Designing a nanobody against 6-carboxy-5,6,7,8-tetrahydropterin synthase

The target is 6-carboxy-5,6,7,8-tetrahydropterin synthase from Bdellovibrionota.

Target sequence: MSEFKGFFRIQIRKEALKFSSAHMTVFADGTKENLHGHNYRTVVKLEFERFSLAEMLPFADLKAEMRKICAEWDEKVLLPAECPLLKLSSAANDASVDFELCGKRYVLPKDEVVFLPVDNVTTETLAKLFAERMAAALSRSALERAKVRSLEATVEEMLGQGASYVVAL

Starting nanobody, numbered sequentially along the chain: QVQLVESGGGLVQAGGSLRLSCVVSGSVSSILFMGWYRQAPGKQRELVAAIFGSGRIHYVDSVKGRFTISKDNAKKTVYLQMNSLKPEDTADYFCNLLSNDGRARNVWGQGTQVTVSS

Predicted structure:
Amino acid sequence: MSEFKGFFRIQIRKEALKFSSAHMTVFADGTKENLHGHNYRTVVKLEFERFSLAEMLPFADLKAEMRKICAEWDEKVLLPAECPLLKLSSAANDASVDFELCGKRYVLPKDEVVFLPVDNVTTETLAKLFAERMAAALSRSALERAKVRSLEATVEEMLGQGASYVVAL
Amino acid sequence: QVQLVESGGGLVQAGGSLRLSCVVSGSVSSILFMGWYRQAPGKQRELVAAIFGSGRIHYVDSVKGRFTISKDNAKKTVYLQMNSLKPEDTADYFCNLLSNDGRARNVWGQGTQVTVSS
């Protein structure tokens, strides 16, 4: 009779799985931070019940997807597409994005901006979006074979300061 | 090339109703936002209603309970049903689409005028 119930956890934390982005946190009173940036680091953890063969957990696919997300966000200004205080301008210029956030106007090159499907760009919302994209990208058959219980993504804006989001699977 | 064409504006008595339509033409994917803005004379353009890519809907407080945003994906059309109209709803109404299909796209229609007489 087993006296313990347990599960496995793996962690992917690599120097190259990082991104440098600029953002502005929006506050409840309708104000915001000034535009500034962080060197973000990412960690992904999977919790699972069955260890079959190492090749049945797609580590290379996990790292590839993490690398893809980091590359998409790297050297970009991240903007909250679902923020009600984000007002887009009818600029005639196809090469730039002209917008107001919390009443302040910005004009940036289009290829330096990424709009995220979040209402605020914070470590919490970045972690959530990262975790959800990771979970959606993984093979459903691989997840089922290993009985994966959860996927956690962590986004750190500095050592010791970040947020985690857990997707139940 | 993505284009937005608004229609349905006009003159209406206070308390009346109008339905605005915005037809999306061209190929677009990864839509983050579709919505309506308005601009009254001498005022800044303001968001009125939005459907986000998540499916979440947002209204500015002054129109909650009176306006309804909806979409018809088959017709590639976004609607704004405006009921219980007030003179302060008088403005140019603009459809807006934000997408991220390889790079950010911010597309505006040319607007449709709504005038609410007292």

All structures and binding changes here are computational predictions, not measurements.

We begin with S54→Y in the binder's CDR2. Judged against the starting design, our initial template, its predicted hold on the target is looser. Serine hydrogen-bonds to target E82, whereas the tyrosine candidate has no reliable pose. Tyrosine keeps a hydroxyl, but perhaps holds it too far out to make the same bond.

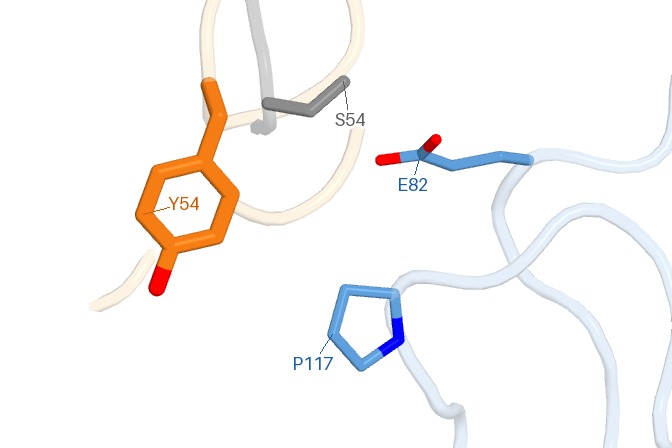
S54→Y overlaid on the template's pose near target E82 and P117, with the old side chain gray, the new one orange and target residues blue. In every panel, a dashed line is a polar contact in that particular model; only those that persist from model to model count as bonds in the text.

H58→I, also in CDR2, is predicted to bind less favorably than the template. Histidine rests against target P84, and with isoleucine the binder's position becomes uncertain. A flat ring may suit the proline better than a branched chain does.

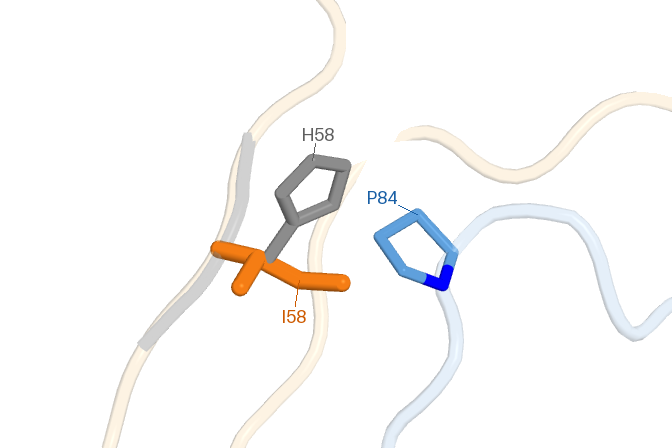
H58→I overlaid on the template's pose near target P84.

With A104→L in CDR3, the interface is predicted to bind better. Alanine touches only target F115, while leucine also reaches K110. Elsewhere, the backbone of binder R45 gains a hydrogen bond to target K87, and binder L32 loses touch with target P117. The longer side chain probably buries more nonpolar surface, which lysine's hydrocarbon stem can supply. This candidate becomes the template.

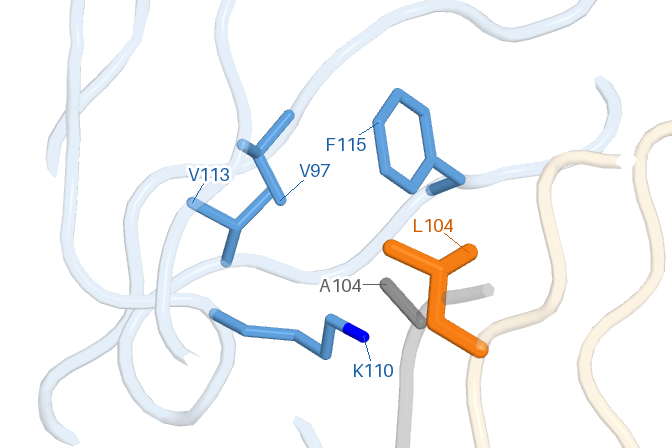
A104→L among target V97, K110, V113 and F115.

S54→T has a looser modelled hold than this new template. Serine bonds to target E82 through both its backbone and its hydroxyl, but the threonine candidate cannot be placed with confidence. Since threonine adds only a methyl group, the site may tolerate very little extra bulk.

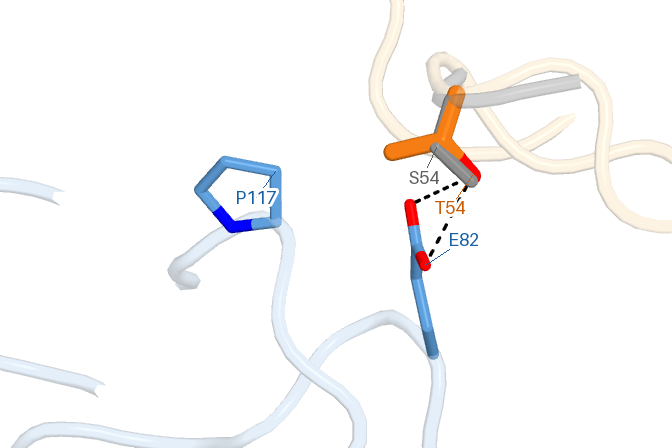
S54→T near target E82 and P117.

In the modelled complex, F52→Y in CDR2 binds far less favorably than the template. Phenylalanine lies against target A81 and E82. Adding a hydroxyl leaves the pose uncertain, so we have no new contacts to explain the loss.

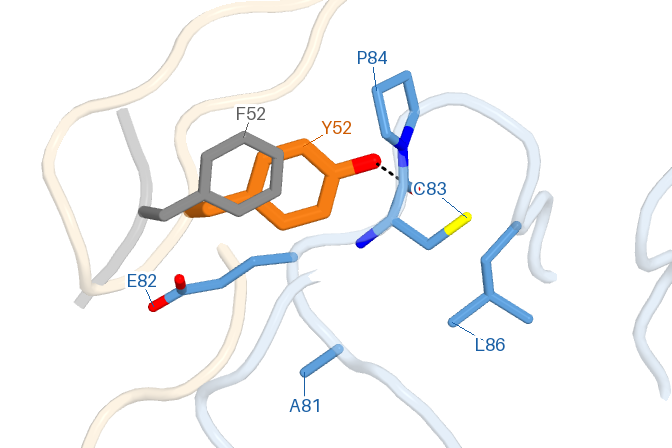
F52→Y beside target residues A81 to P84 and L86.

For F52→N, the computed interface binds far worse. The ring that covers target A81 and E82 gives way to a small polar amide, and no dependable arrangement emerges. Lost packing surface is a plausible cause.

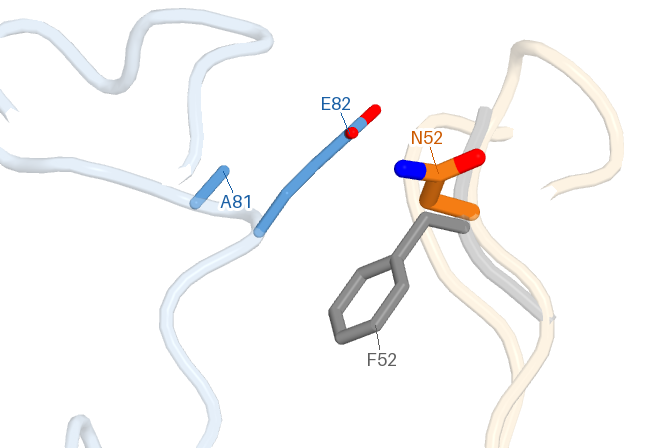
F52→N overlaid on the template's pose near target A81 and E82.

L32→I in CDR1 makes the predicted hold far looser. Leucine contacts target A81 in this template, while the isoleucine candidate finds no clear pose. The two residues are equally large and similarly hydrophobic, which suggests that the position of the branch matters.

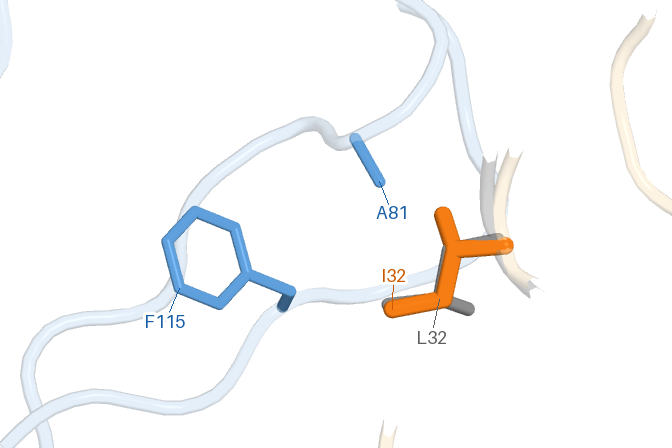
L32→I overlaid on the template's pose near target A81 and F115.

F52→G is computed to bind less favorably than the template. Glycine removes the side chain that meets target A81 and E82, and the pose is again unresolved. The predicted loss is smaller than with asparagine, so missing surface cannot be the whole explanation.

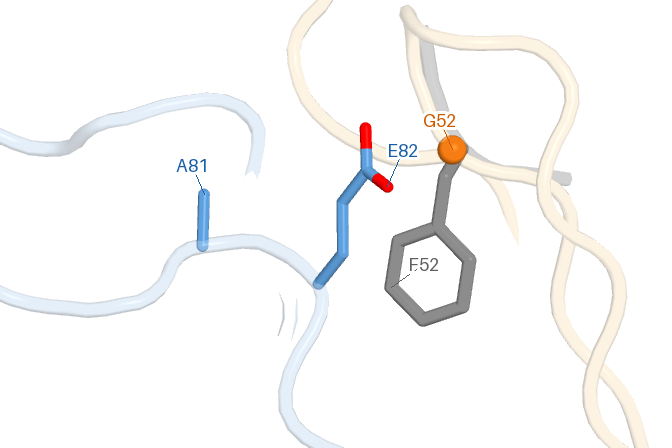
F52→G near target A81 and E82.

With F52→W, the interface is expected to bind far worse. Tryptophan offers a larger ring system to target A81 and E82, yet yields no trustworthy pose. Being aromatic is apparently not enough here.

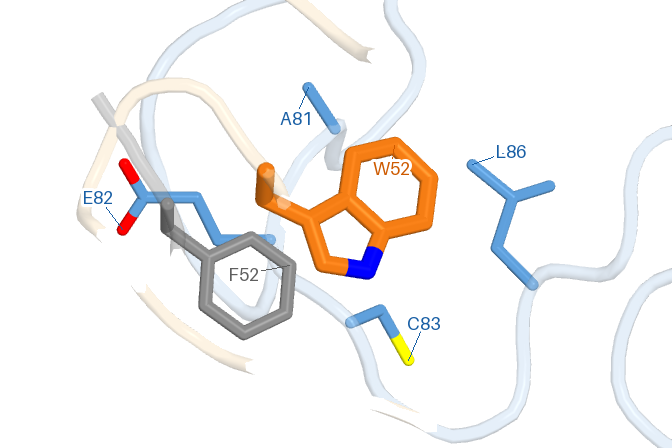
F52→W beside target A81, E82, C83 and L86.

Against the template, S54→R has a far looser computed hold. Arginine could in principle form a salt bridge with target E82, but serine's two hydrogen bonds give way to an uncertain placement. As with tyrosine and threonine, the larger side chain may disturb a close approach.

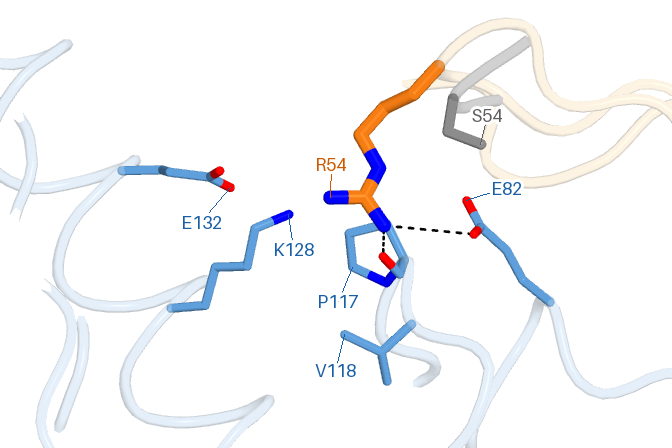
S54→R with target E82, P117, V118, K128 and E132.

In simulations, F33→Q in CDR1 is predicted to bind far more favorably than the template. Phenylalanine makes no consistent contact with the target, whereas glutamine hydrogen-bonds to the backbone of target A81. Binder Y37, in the framework, now packs against target L88 and bonds to its backbone, and binder L104 reaches target V97. Exchanging an idle ring for a flexible hydrogen-bonding group seems to seat the wider surface better. We carry Q33 forward alongside L104.

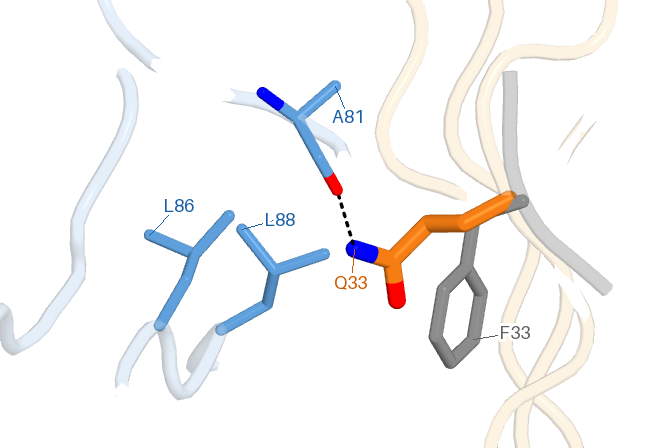
F33→Q near target A81, L86 and L88.

For H58→R, the predicted interface binds far worse. Arginine keeps histidine's contact with target P84 and adds hydrogen bonds to the backbone of target P84 and L86. These contacts do not explain the loss, although desolvating and ordering a long charged side chain could cost more than the bonds repay.

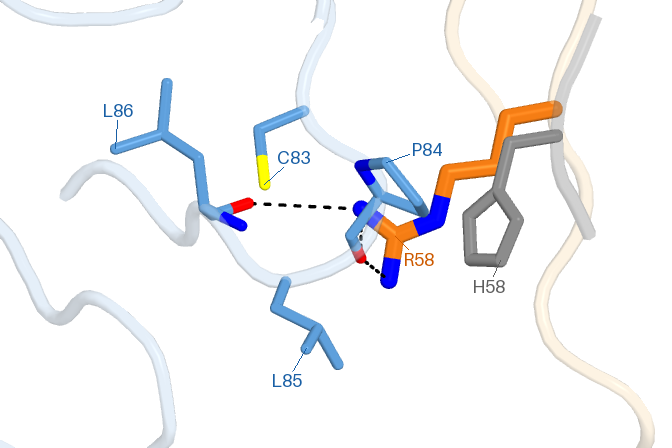
H58→R beside target C83, P84, L85 and L86.

F52→Y, now made alongside Q33, has a firmer predicted hold than the template. Both rings pack against target E82, so the contacts offer no reason for the gain. The same mutation fared far worse with F33 present, and position 33 is the only difference between those two templates. Perhaps glutamine leaves room for the hydroxyl. A mutation's value can depend on the rest of the binder, and this time Y52 joins the template.

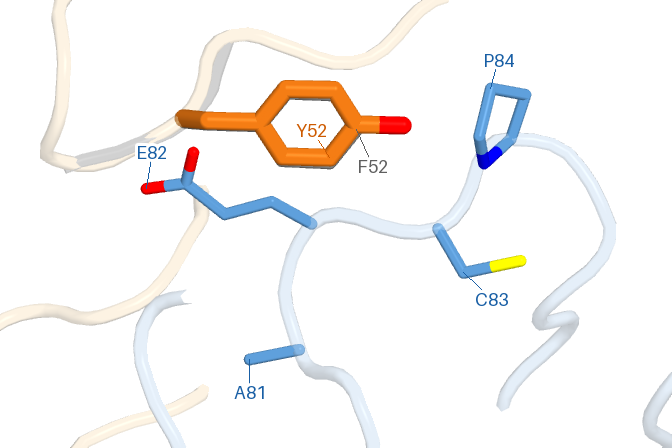
F52→Y beside target A81, E82, C83 and P84.

Y52→R is expected to bind far less favorably than the template. Arginine gives up the packing against target E82 and bonds to the backbone of target A81 and L86. The binder shifts, and its L32 leaves target A81 and P117, its Q33 loses the bond to A81, and both move onto target L88. The new bonds appear to come at the expense of a better overall fit.

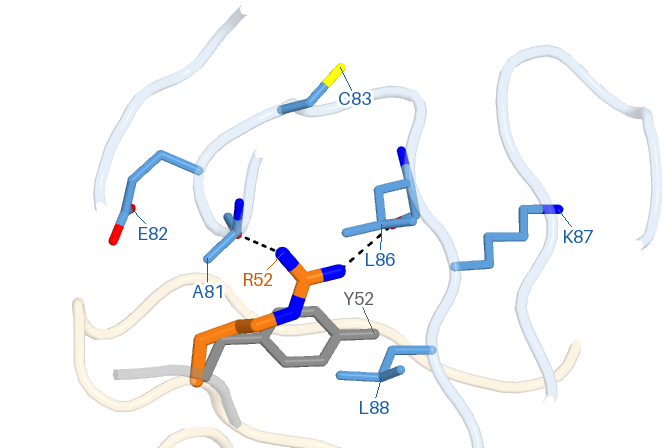
Y52→R near target A81 to C83 and L86 to L88, with the template overlaid on the new pose.

With L104→Y, the modelled interface binds worse. Tyrosine retains target K110 and F115, adds V114, and hydrogen-bonds to K110 and the backbone of F115. However, it loses target V97, and binder R103 comes close to the similarly positive target K110. The lost packing and the repulsion may outweigh the additions.

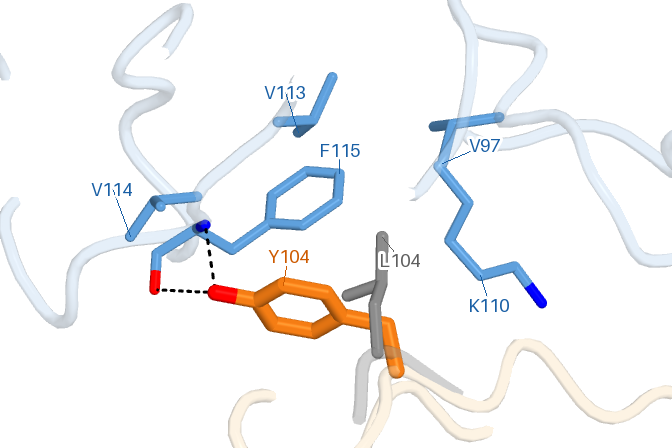
L104→Y among target V97, K110, V113, V114 and F115.

Judged against the template, Y52→M has a looser predicted hold. Methionine packs against target E82 just as tyrosine does, so the contacts leave the difference unexplained. A flexible chain may be a poorer fit than a rigid ring of suitable size.

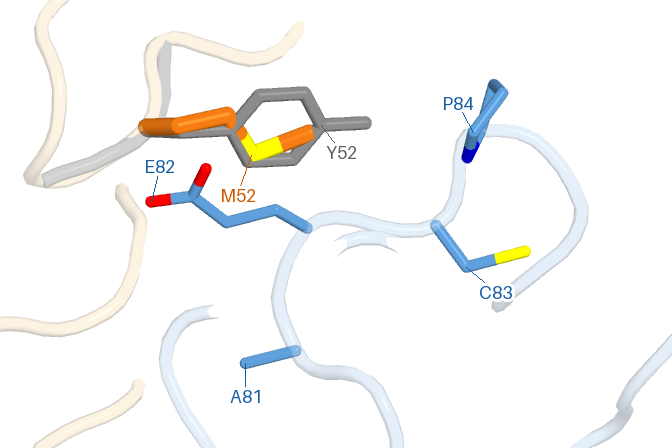
Y52→M beside target A81, E82, C83 and P84.

In the modelled complex, Q33→V binds far less favorably. Valine's side chain cannot make glutamine's hydrogen bond to the backbone of target A81. It rests against target L88 instead, with the binder in a different pose. Since phenylalanine also fares worse than glutamine, the polar bond probably matters more than simply removing the ring.

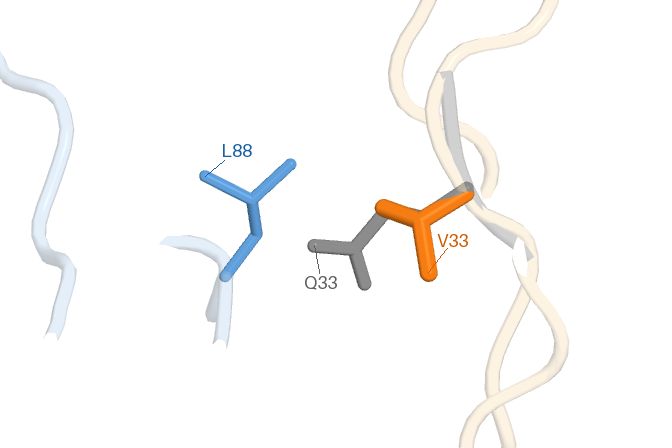
Q33→V near target L88, with the template overlaid on the new pose.

For L98→D in CDR3, the interface is computed to bind far worse. Leucine packs against target L88 and F115, while aspartate only grazes L88. The binder moves, breaking its L32 contacts with target A81 and P117 and its Q33 bond to A81. A short, charged side chain is probably costly to bury against this hydrophobic patch.

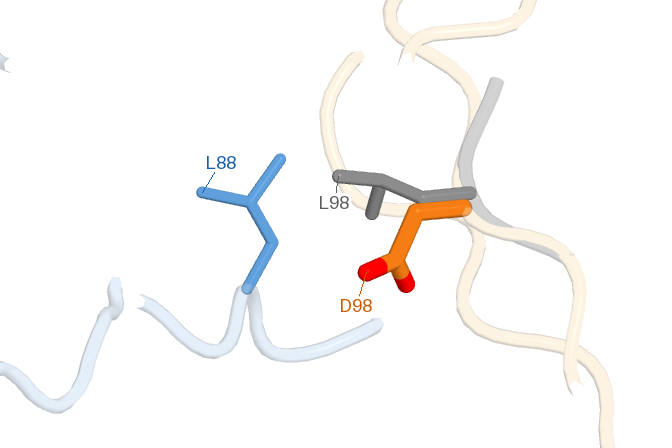
L98→D near target L88, with the template overlaid on the new pose.

The best design overall is F33→Q/F52→Y/A104→L. It is predicted to bind far better than the starting nanobody, and its interface is modelled with confidence.

Final sequence: QVQLVESGGGLVQAGGSLRLSCVVSGSVSSILQMGWYRQAPGKQRELVAAIYGSGRIHYVDSVKGRFTISKDNAKKTVYLQMNSLKPEDTADYFCNLLSNDGRLRNVWGQGTQVTVSS

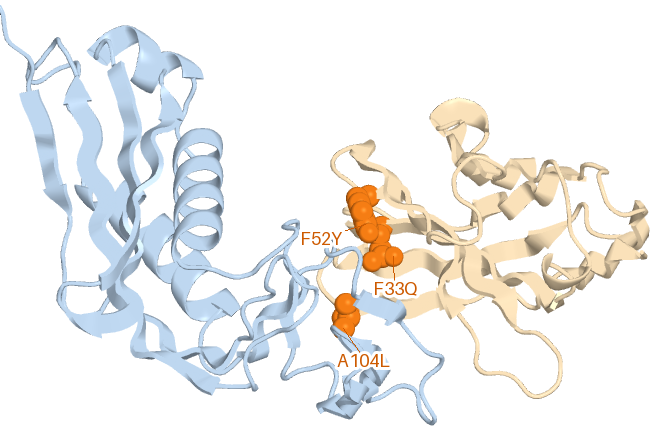
The final complex, with the target pale blue, the binder pale orange and the side chains changed by F33→Q/F52→Y/A104→L as orange spheres.

What does this target want from a binder? On its nonpolar surface, the predictions favor leucines, with binder L32 against target A81, F115 and P117, binder L98 against L88 and F115, and binder L104 against V97, K110 and F115. Along the target loop from A81 to P84, they favor glutamine at binder position 33 to bond to the A81 backbone, a small serine at 54 to bond to E82, and histidine at 58 against P84. Tyrosine is preferred at 52, packing on E82, provided Q33 is present. Binder Y37, R45, N106 and W108 meet target K87 to S90, and binder R56 bonds to the E82 backbone, but no candidate tests these positions.

The predictions argue against enlarging binder position 54, putting isoleucine at 32 or 58, placing a hydrophobic residue at 33 or tyrosine at 104, and introducing charge at 52, 58 or 98. Extra hydrogen bonds alone are a poor guide, and the favored mutations are those that add to the interface while keeping the binder in place.